Nanobody design against a bacterial AMMECR1 domain-containing protein

Target sequence: MDILHPPERAFTIEELDPKNYGIIVISETGKQGLLLPDLEGVDTVEQQIMICQRKAGMSNSEKFYLKKFKVDRYPEE

Starting nanobody, numbered sequentially along the chain: QVQLVESGGGLVQAGGSLRLSCAASGRSISTYSMGWFRQAPGKEREFVAAISASEDSTYYADSVKGRFTISRDNAKNTVYLQMNSLKPEDTAVYYCAALPPSGLMSRRANKYAYWGQGTQVTVSS

Folding the sequences together gives this model.
């Protein structure tokens, strides 16, 4: 079970960390993609962004902005 | 696939101003965050300023805050750096750079994929 903290706007790559922060990618047309932090095989911010864009159906030419968030994880079982 | 050419460098007296231009070709830069970096003799390349693709955000190195202004004109496919109150310490080769579409800016040169050849700025005392 994951509890998401309130997202906040991110402006630089240096504010992000795939292990500690999830991201939300928001397009100008309102498409959104979300990815939790600390996912196996997701090691870079660039990977996080690409996956979010794909999940949201964004084109390569769409402008977007990002929010970051932390997650409290509670293992089940 | 993006070519960047800087211009506007030159010799200027301390306290003076210069405006650098970075003309892009090959592709529109409208979805790229853009940055200016500089490298003085004997020093590593350092971050100067960045502007987001949306033009609603800018970020400056502390050493240039309040003196330099980055801007962009997507219709002209061009980025600018207005440099005021220049100091001898600002003497460097200035480079324009483009960050792959990410919606973010970066202070790190290794995040930028496309670079110009640079323009020399020399500030005399």
């Amino acid at each position: 079970m994951d509890i998401l903290h309130p997202p906040e706007r991110a402006f630089t790559i240096e504010e992000l960390d795939p292990k500690n922060y999830g991201i939300i990618v928001i397009s100008e047309t309102g498409k959104q993609g979300l990815l939790l932090p600390d996912l196996e095989g997701v090691d870079t911010v660039e990977q996080q962004i690409m996956i979010c864009q794909r999940k949201a159906g964004m084109s390569n030419s769409e402008k977007f902005y990002l929010k970051k968030f932390k997650v409290d994880r509670y293992p089940e079982e | 696939q993006v070519q960047l050419v800087e211009s506007g460098g030159g010799l200027v007296q301390a306290g003076g101003s210069l405006r650098l231009s970075c003309a892009a070709s090959g592709r529109s830069i409208s979805t790229y965050s853009m940055g200016w970096f500089r490298q003085a003799p004997g020093k590593e390349r350092e971050f100067v300023a960045a502007i987001s693709a949306s033009e609603d955000s800018t970020y400056y190195a502390d050493s240039v805050k309040g003196r330099f202004t980055i801007s962009r004109d997507n219709a002209k496919n061009t980025v600018y750096l207005q440099m005021n109150s220049l100091k001898p310490e600002d003497t460097a080769v200035y480079y324009c750079a483009a960050l792959p579409p990410s919606g973010l800016m970066s202070r790190r040169a290794n995040k930028y994929a496309y670079w110009g050849q640079g323009t020399q700025v020399t500030v005399s005392s």

All structures and outcomes below are computed predictions, unverified by experiment.

1. The first candidate combined S102G and R108Y in the nanobody's CDR3. S102 had grazed target I49, F64 and L66, while R108 had formed a salt bridge with target E14. The candidate was inferior by the score, and the starting design remained the baseline. Y108 still lay against E14 but could not pair with its charge, G102 grazed only F64, and binder S106 lost its packing on target I13. The missing salt bridge was a plausible cause, although the two mutations were not separated.

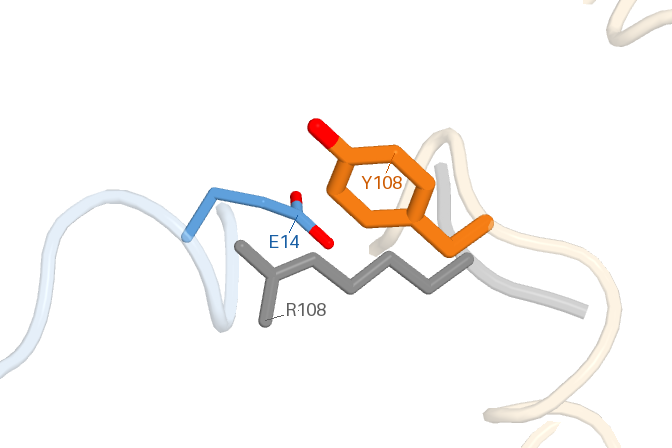
R108Y beside target E14, with the old side chain in gray, the new one in orange and the target in blue. Dashes in these pictures mark polar contacts in a single prediction; the text goes by what most predictions agree on, which may be fewer bonds.

2. R107N altered a CDR3 residue that rested on target E14 and hydrogen-bonded to it through the backbone. The predicted effect was neutral, and the baseline was kept. Asparagine preserved both contacts, probably because a backbone bond depends little on the side chain.

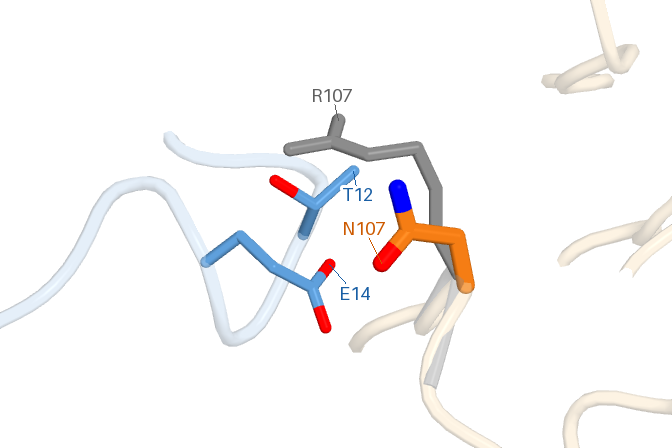
R107N with target T12 and E14.

3. L104G removed a CDR3 side chain that nestled among target F11, T12, I13 and L66. This was predicted to destabilize the complex greatly and was discarded. The model could no longer place the nanobody with confidence, suggesting that the leucine had anchored the loop in a largely hydrophobic patch.

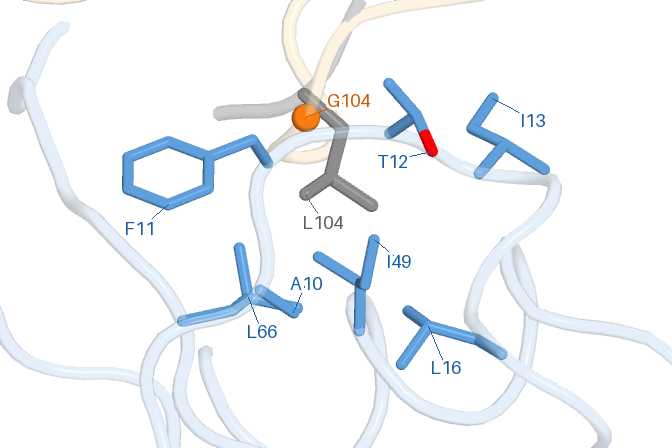
L104G laid onto the earlier design's pose, with target F11, T12, I13 and L66 among the surrounding residues.

4. S106G was paired with R107N. In the baseline, S106 packed against target I13 and hydrogen-bonded to target E14, which R107 also contacted. The predicted effect was strongly negative, so neither mutation was kept. G106 only brushed E14, while N107 retained its contacts and binder R108 gained a backbone bond to E14. Since R107N alone had been neutral, the loss of the serine was the likely cause.

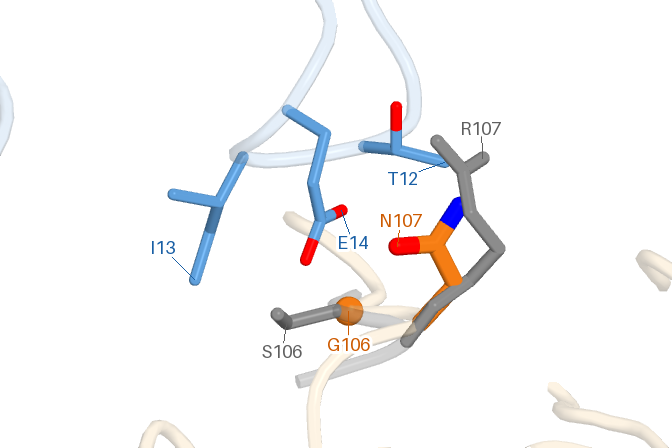
S106G and R107N with target T12, I13 and E14.

5. S102D introduced a negative charge where serine had lightly touched target I49, F64 and L66. By the score, this candidate was inferior to the baseline, which stood. D102 grazed only F64, and binder D56 in CDR2 lost its salt bridge with target R9. A carboxylate may have been poorly suited to such nonpolar neighbors.

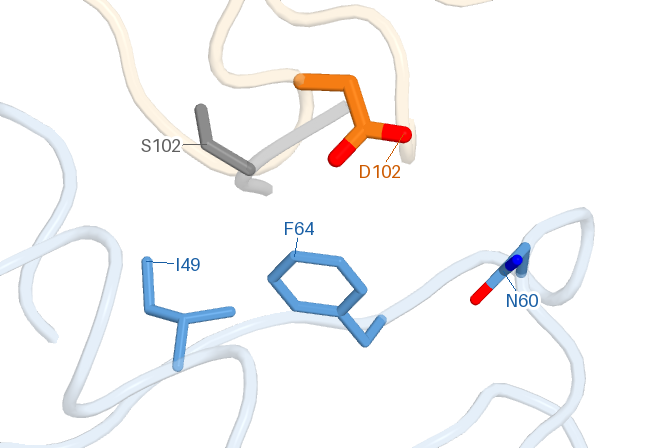
S102D with target I49, N60 and F64.

6. L99E replaced a CDR3 leucine that leaned on target I13. The mutation was predicted to destabilize the complex severely and was not adopted. Glutamate hardly reached I13, and the bridge from binder D56 to target R9 again disappeared. Exchanging a hydrophobic contact for a charge that prefers water probably explained the penalty.

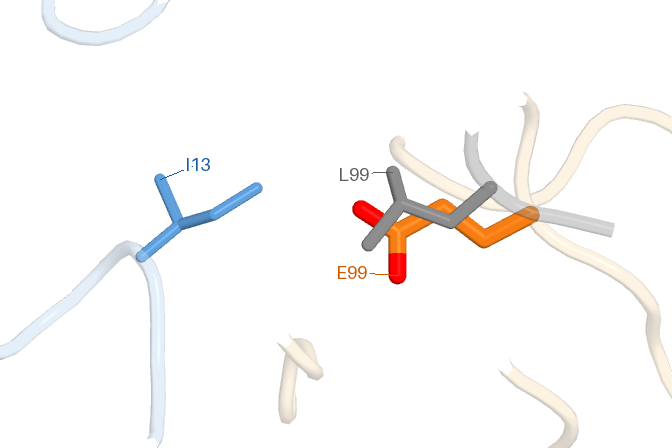
L99E beside target I13.

7. The next candidate joined S30D in CDR1 with L104I in CDR3. S30 had just reached target K63, and L104 had packed against target F11, T12, I13 and L66. The pair was superior by the score and became the baseline. I104 kept the leucine's partners, and D30 still only grazed K63. Elsewhere in the binder, S54 hydrogen-bonded to the backbone of target F64, S102 settled against K63, and E55 replaced D56 in the salt bridge with target R9. A small shift in fit, or attraction between aspartate and lysine, could have helped, but neither mutation could be credited alone.

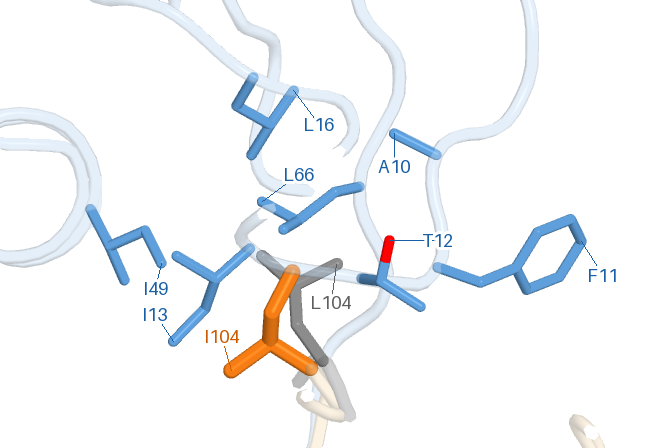
L104I among target residues including F11, T12, I13 and L66.

8. P101Y changed a CDR3 proline that made only glancing contact with target F64. The predicted effect was positive, and the mutation was carried forward. Tyrosine packed against target E46, I49 and F64. In addition, binder G103 formed a backbone-to-backbone hydrogen bond with F64, and I104 reached target L16. The aromatic ring apparently covered surface that proline had left unused and helped seat the loop.

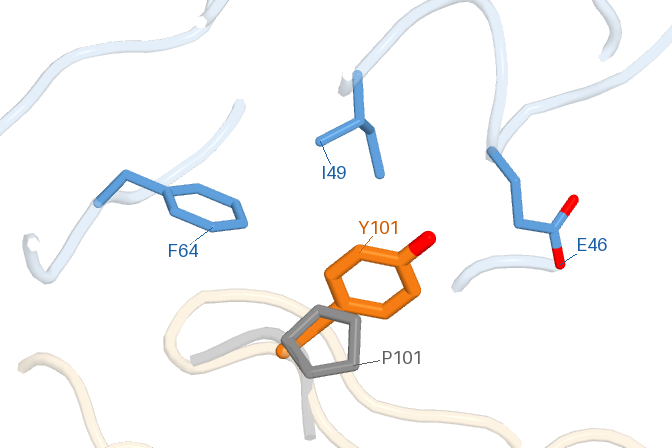
P101Y with target E46, I49 and F64.

9. In CDR2, S54V replaced the serine that hydrogen-bonded to the backbone of target F64. It was predicted to stabilize the complex and joined the baseline. Valine gave up that bond but packed against target Y65. Binder A53 gained a backbone hydrogen bond to target K63, and Y101 exchanged its contact with target E46 for one with I13. Nonpolar packing on the Y65 ring, together with these adjustments, seemed to outweigh the lost bond.

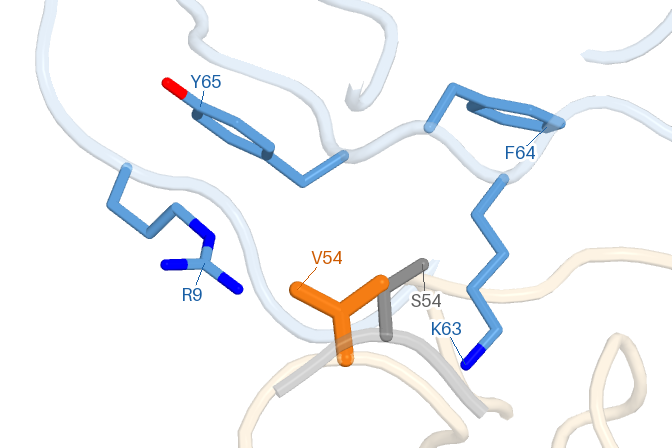
S54V with target R9, K63, F64 and Y65.

10. G103S added a side chain to the CDR3 glycine whose backbone paired with that of target F64. The candidate was far inferior by the score, and glycine stayed. S103 hydrogen-bonded to the F64 backbone and touched target Y65, while binder V54 gained contact with target K63. However, the backbone pairing was gone, binder A53 lost its bond to K63, and Y101 left target I13 and F64. Even a small side chain appeared to disturb the loop's close approach.

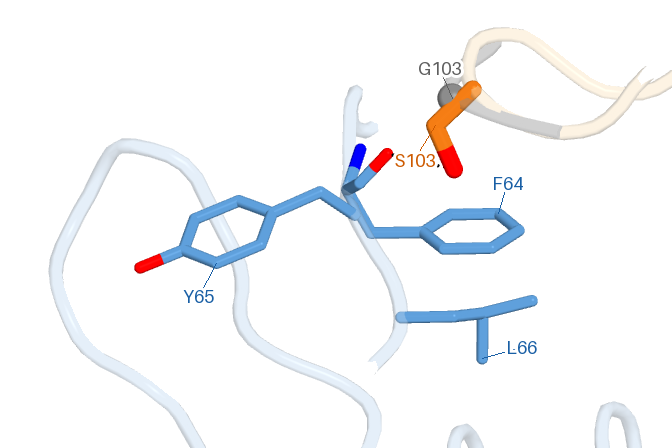
G103S with target F64, Y65 and L66.

11. I104L restored the original leucine where isoleucine packed against target F11, T12, I13, L16 and L66. The predicted stability of the complex was essentially unchanged, so the baseline kept I104. Leucine reached the same residues, implying that the patch accepted either branched hydrophobic shape. This hinted that S30D had contributed to the earlier paired gain, though the background had since changed.

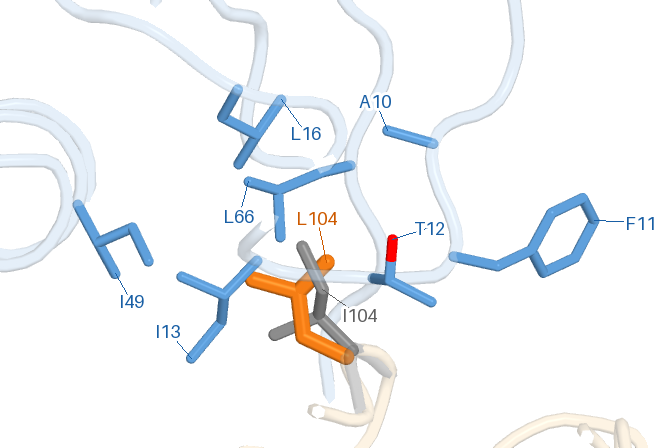
I104L among target residues including F11, T12, I13, L16 and L66.

12. M105I altered a CDR3 residue that lay against target F11 and made backbone-to-backbone hydrogen bonds with F11 and I13. The candidate was about level with the baseline by the score, and methionine was retained. Isoleucine kept the bonds but packed on target T12, while binder Y59 moved from T12 to F11. Binder S57 and R107 lost their packing on target F11 and E14, respectively. The preserved backbone bonds probably mattered more than the exact side-chain arrangement.

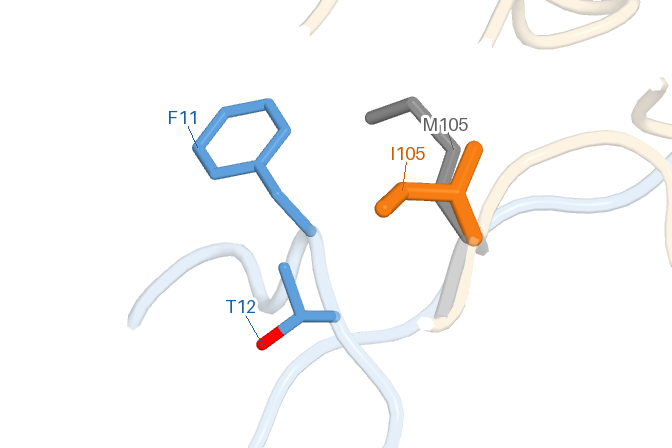
M105I with target F11 and T12.

13. Y101N put a smaller, polar residue in place of the ring that contacted target I13, I49 and F64. Its predicted effect was strongly negative, leaving the baseline as it was. Asparagine held only F64, and binder I104 lost its packing on target F11. The amide was presumably too short and too polar to span the hydrophobic surface.

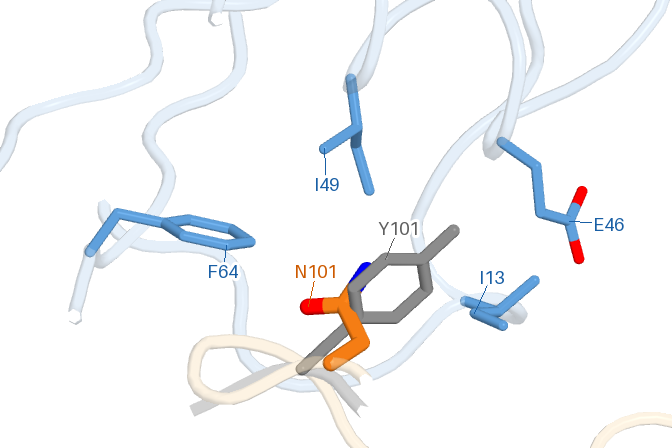
Y101N with target I13, E46, I49 and F64.

14. L99F and Y101D were tested together. L99 by then only skimmed target I13, whereas Y101 packed against I13, I49 and F64. The combination was predicted to destabilize the complex greatly and was dropped. F99 packed on I13, but D101 kept only F64, and binder K111 lost contact with I13. The resemblance to Y101N pointed toward the missing tyrosine, perhaps worsened by a charge near target E46. The effect of L99F alone remained unknown.

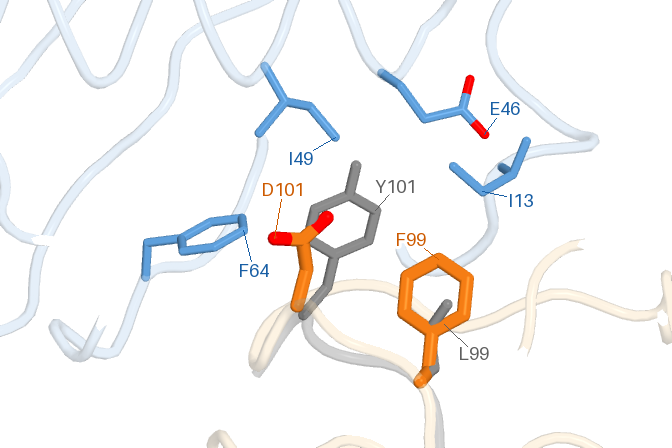
L99F and Y101D with target I13, E46, I49 and F64.

15. S106N enlarged the serine that packed against target I13 and hydrogen-bonded to target E14. By the score, the result was far inferior, and it was set aside. Asparagine still touched I13 but lost the hydrogen bond. Binder R108 lost both its packing and its salt bridge with E14, and K111 came away from I13. The bulkier side chain may have displaced its neighbors in the loop.

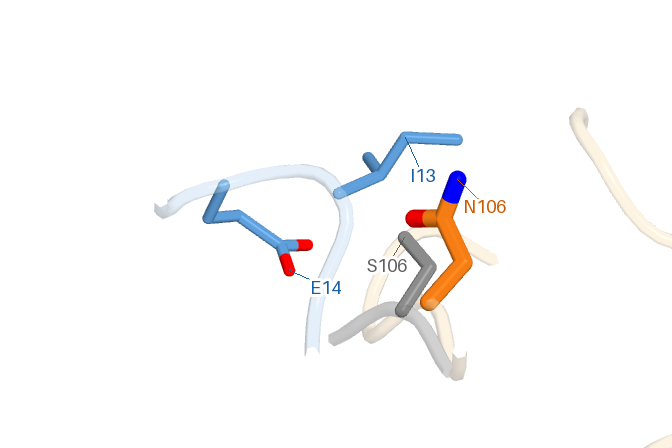
S106N with target I13 and E14.

16. S106H placed an imidazole ring at the same site, where serine contacted target I13 and E14. The predicted effect was strongly negative, and the baseline kept serine. Histidine maintained both the packing and the hydrogen bond, yet binder Y101, I104 and R108 lost packing on target I13, L16 and E14, respectively. Taken with the glycine and asparagine candidates, this suggested that the site required both a hydrogen-bonding side chain and a small one.

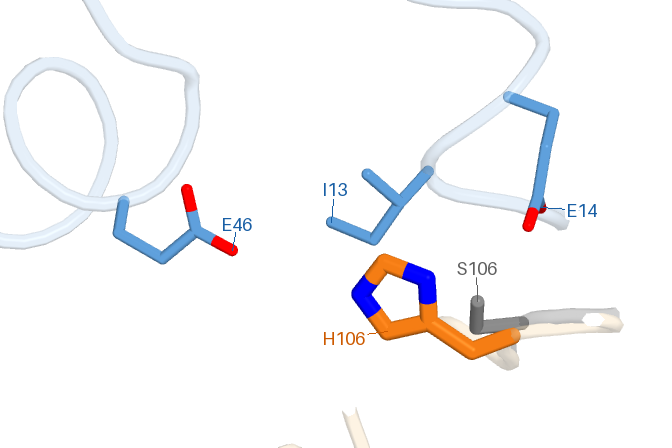
S106H with target I13, E14 and E46.

The best design was the ninth candidate, carrying S30D, S54V, P101Y and L104I. It was far superior to the starting nanobody by the score, and its interface was predicted with confidence.

Final sequence: QVQLVESGGGLVQAGGSLRLSCAASGRSIDTYSMGWFRQAPGKEREFVAAISAVEDSTYYADSVKGRFTISRDNAKNTVYLQMNSLKPEDTAVYYCAALPYSGIMSRRANKYAYWGQGTQVTVSS

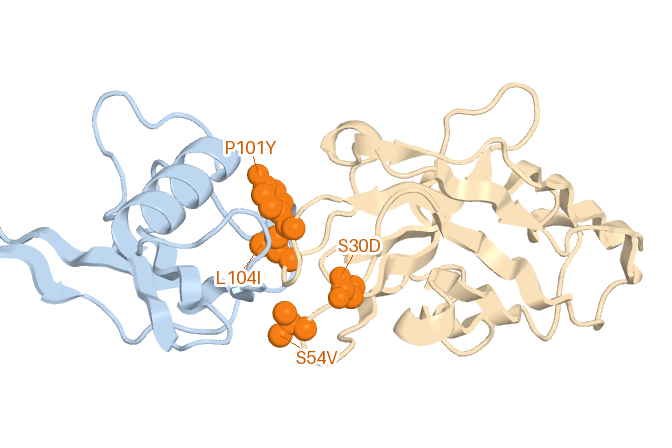
The final complex, with the target in pale blue, the binder in pale orange and the side chains that differ from the start as orange spheres.

Overall, the predictions favored a CDR3 that covered the target's hydrophobic surface and bonded to its backbone. Binder position 104 called for leucine or isoleucine against target F11, T12, I13, L16 and L66, and position 101 did best with tyrosine across target I13, I49 and F64. Glycine at 103 allowed backbone pairing with F64, and a small serine at 106 fitted against I13 while bonding to target E14. Positions 105 and 107 made backbone bonds and tolerated the substitutions tried.

Around this core, valine at binder position 54 suited target Y65, and aspartate at 30, never tested alone, made a backbone bond to target K63 in the final model. Binder E55, R108 and K111 formed salt bridges with target R9, E14 and E46, respectively. The predictions argued against acidic residues at binder positions 99 and 102, short polar residues at 101, adding a side chain at 103, removing the one at 104, and either shrinking or enlarging the serine at 106.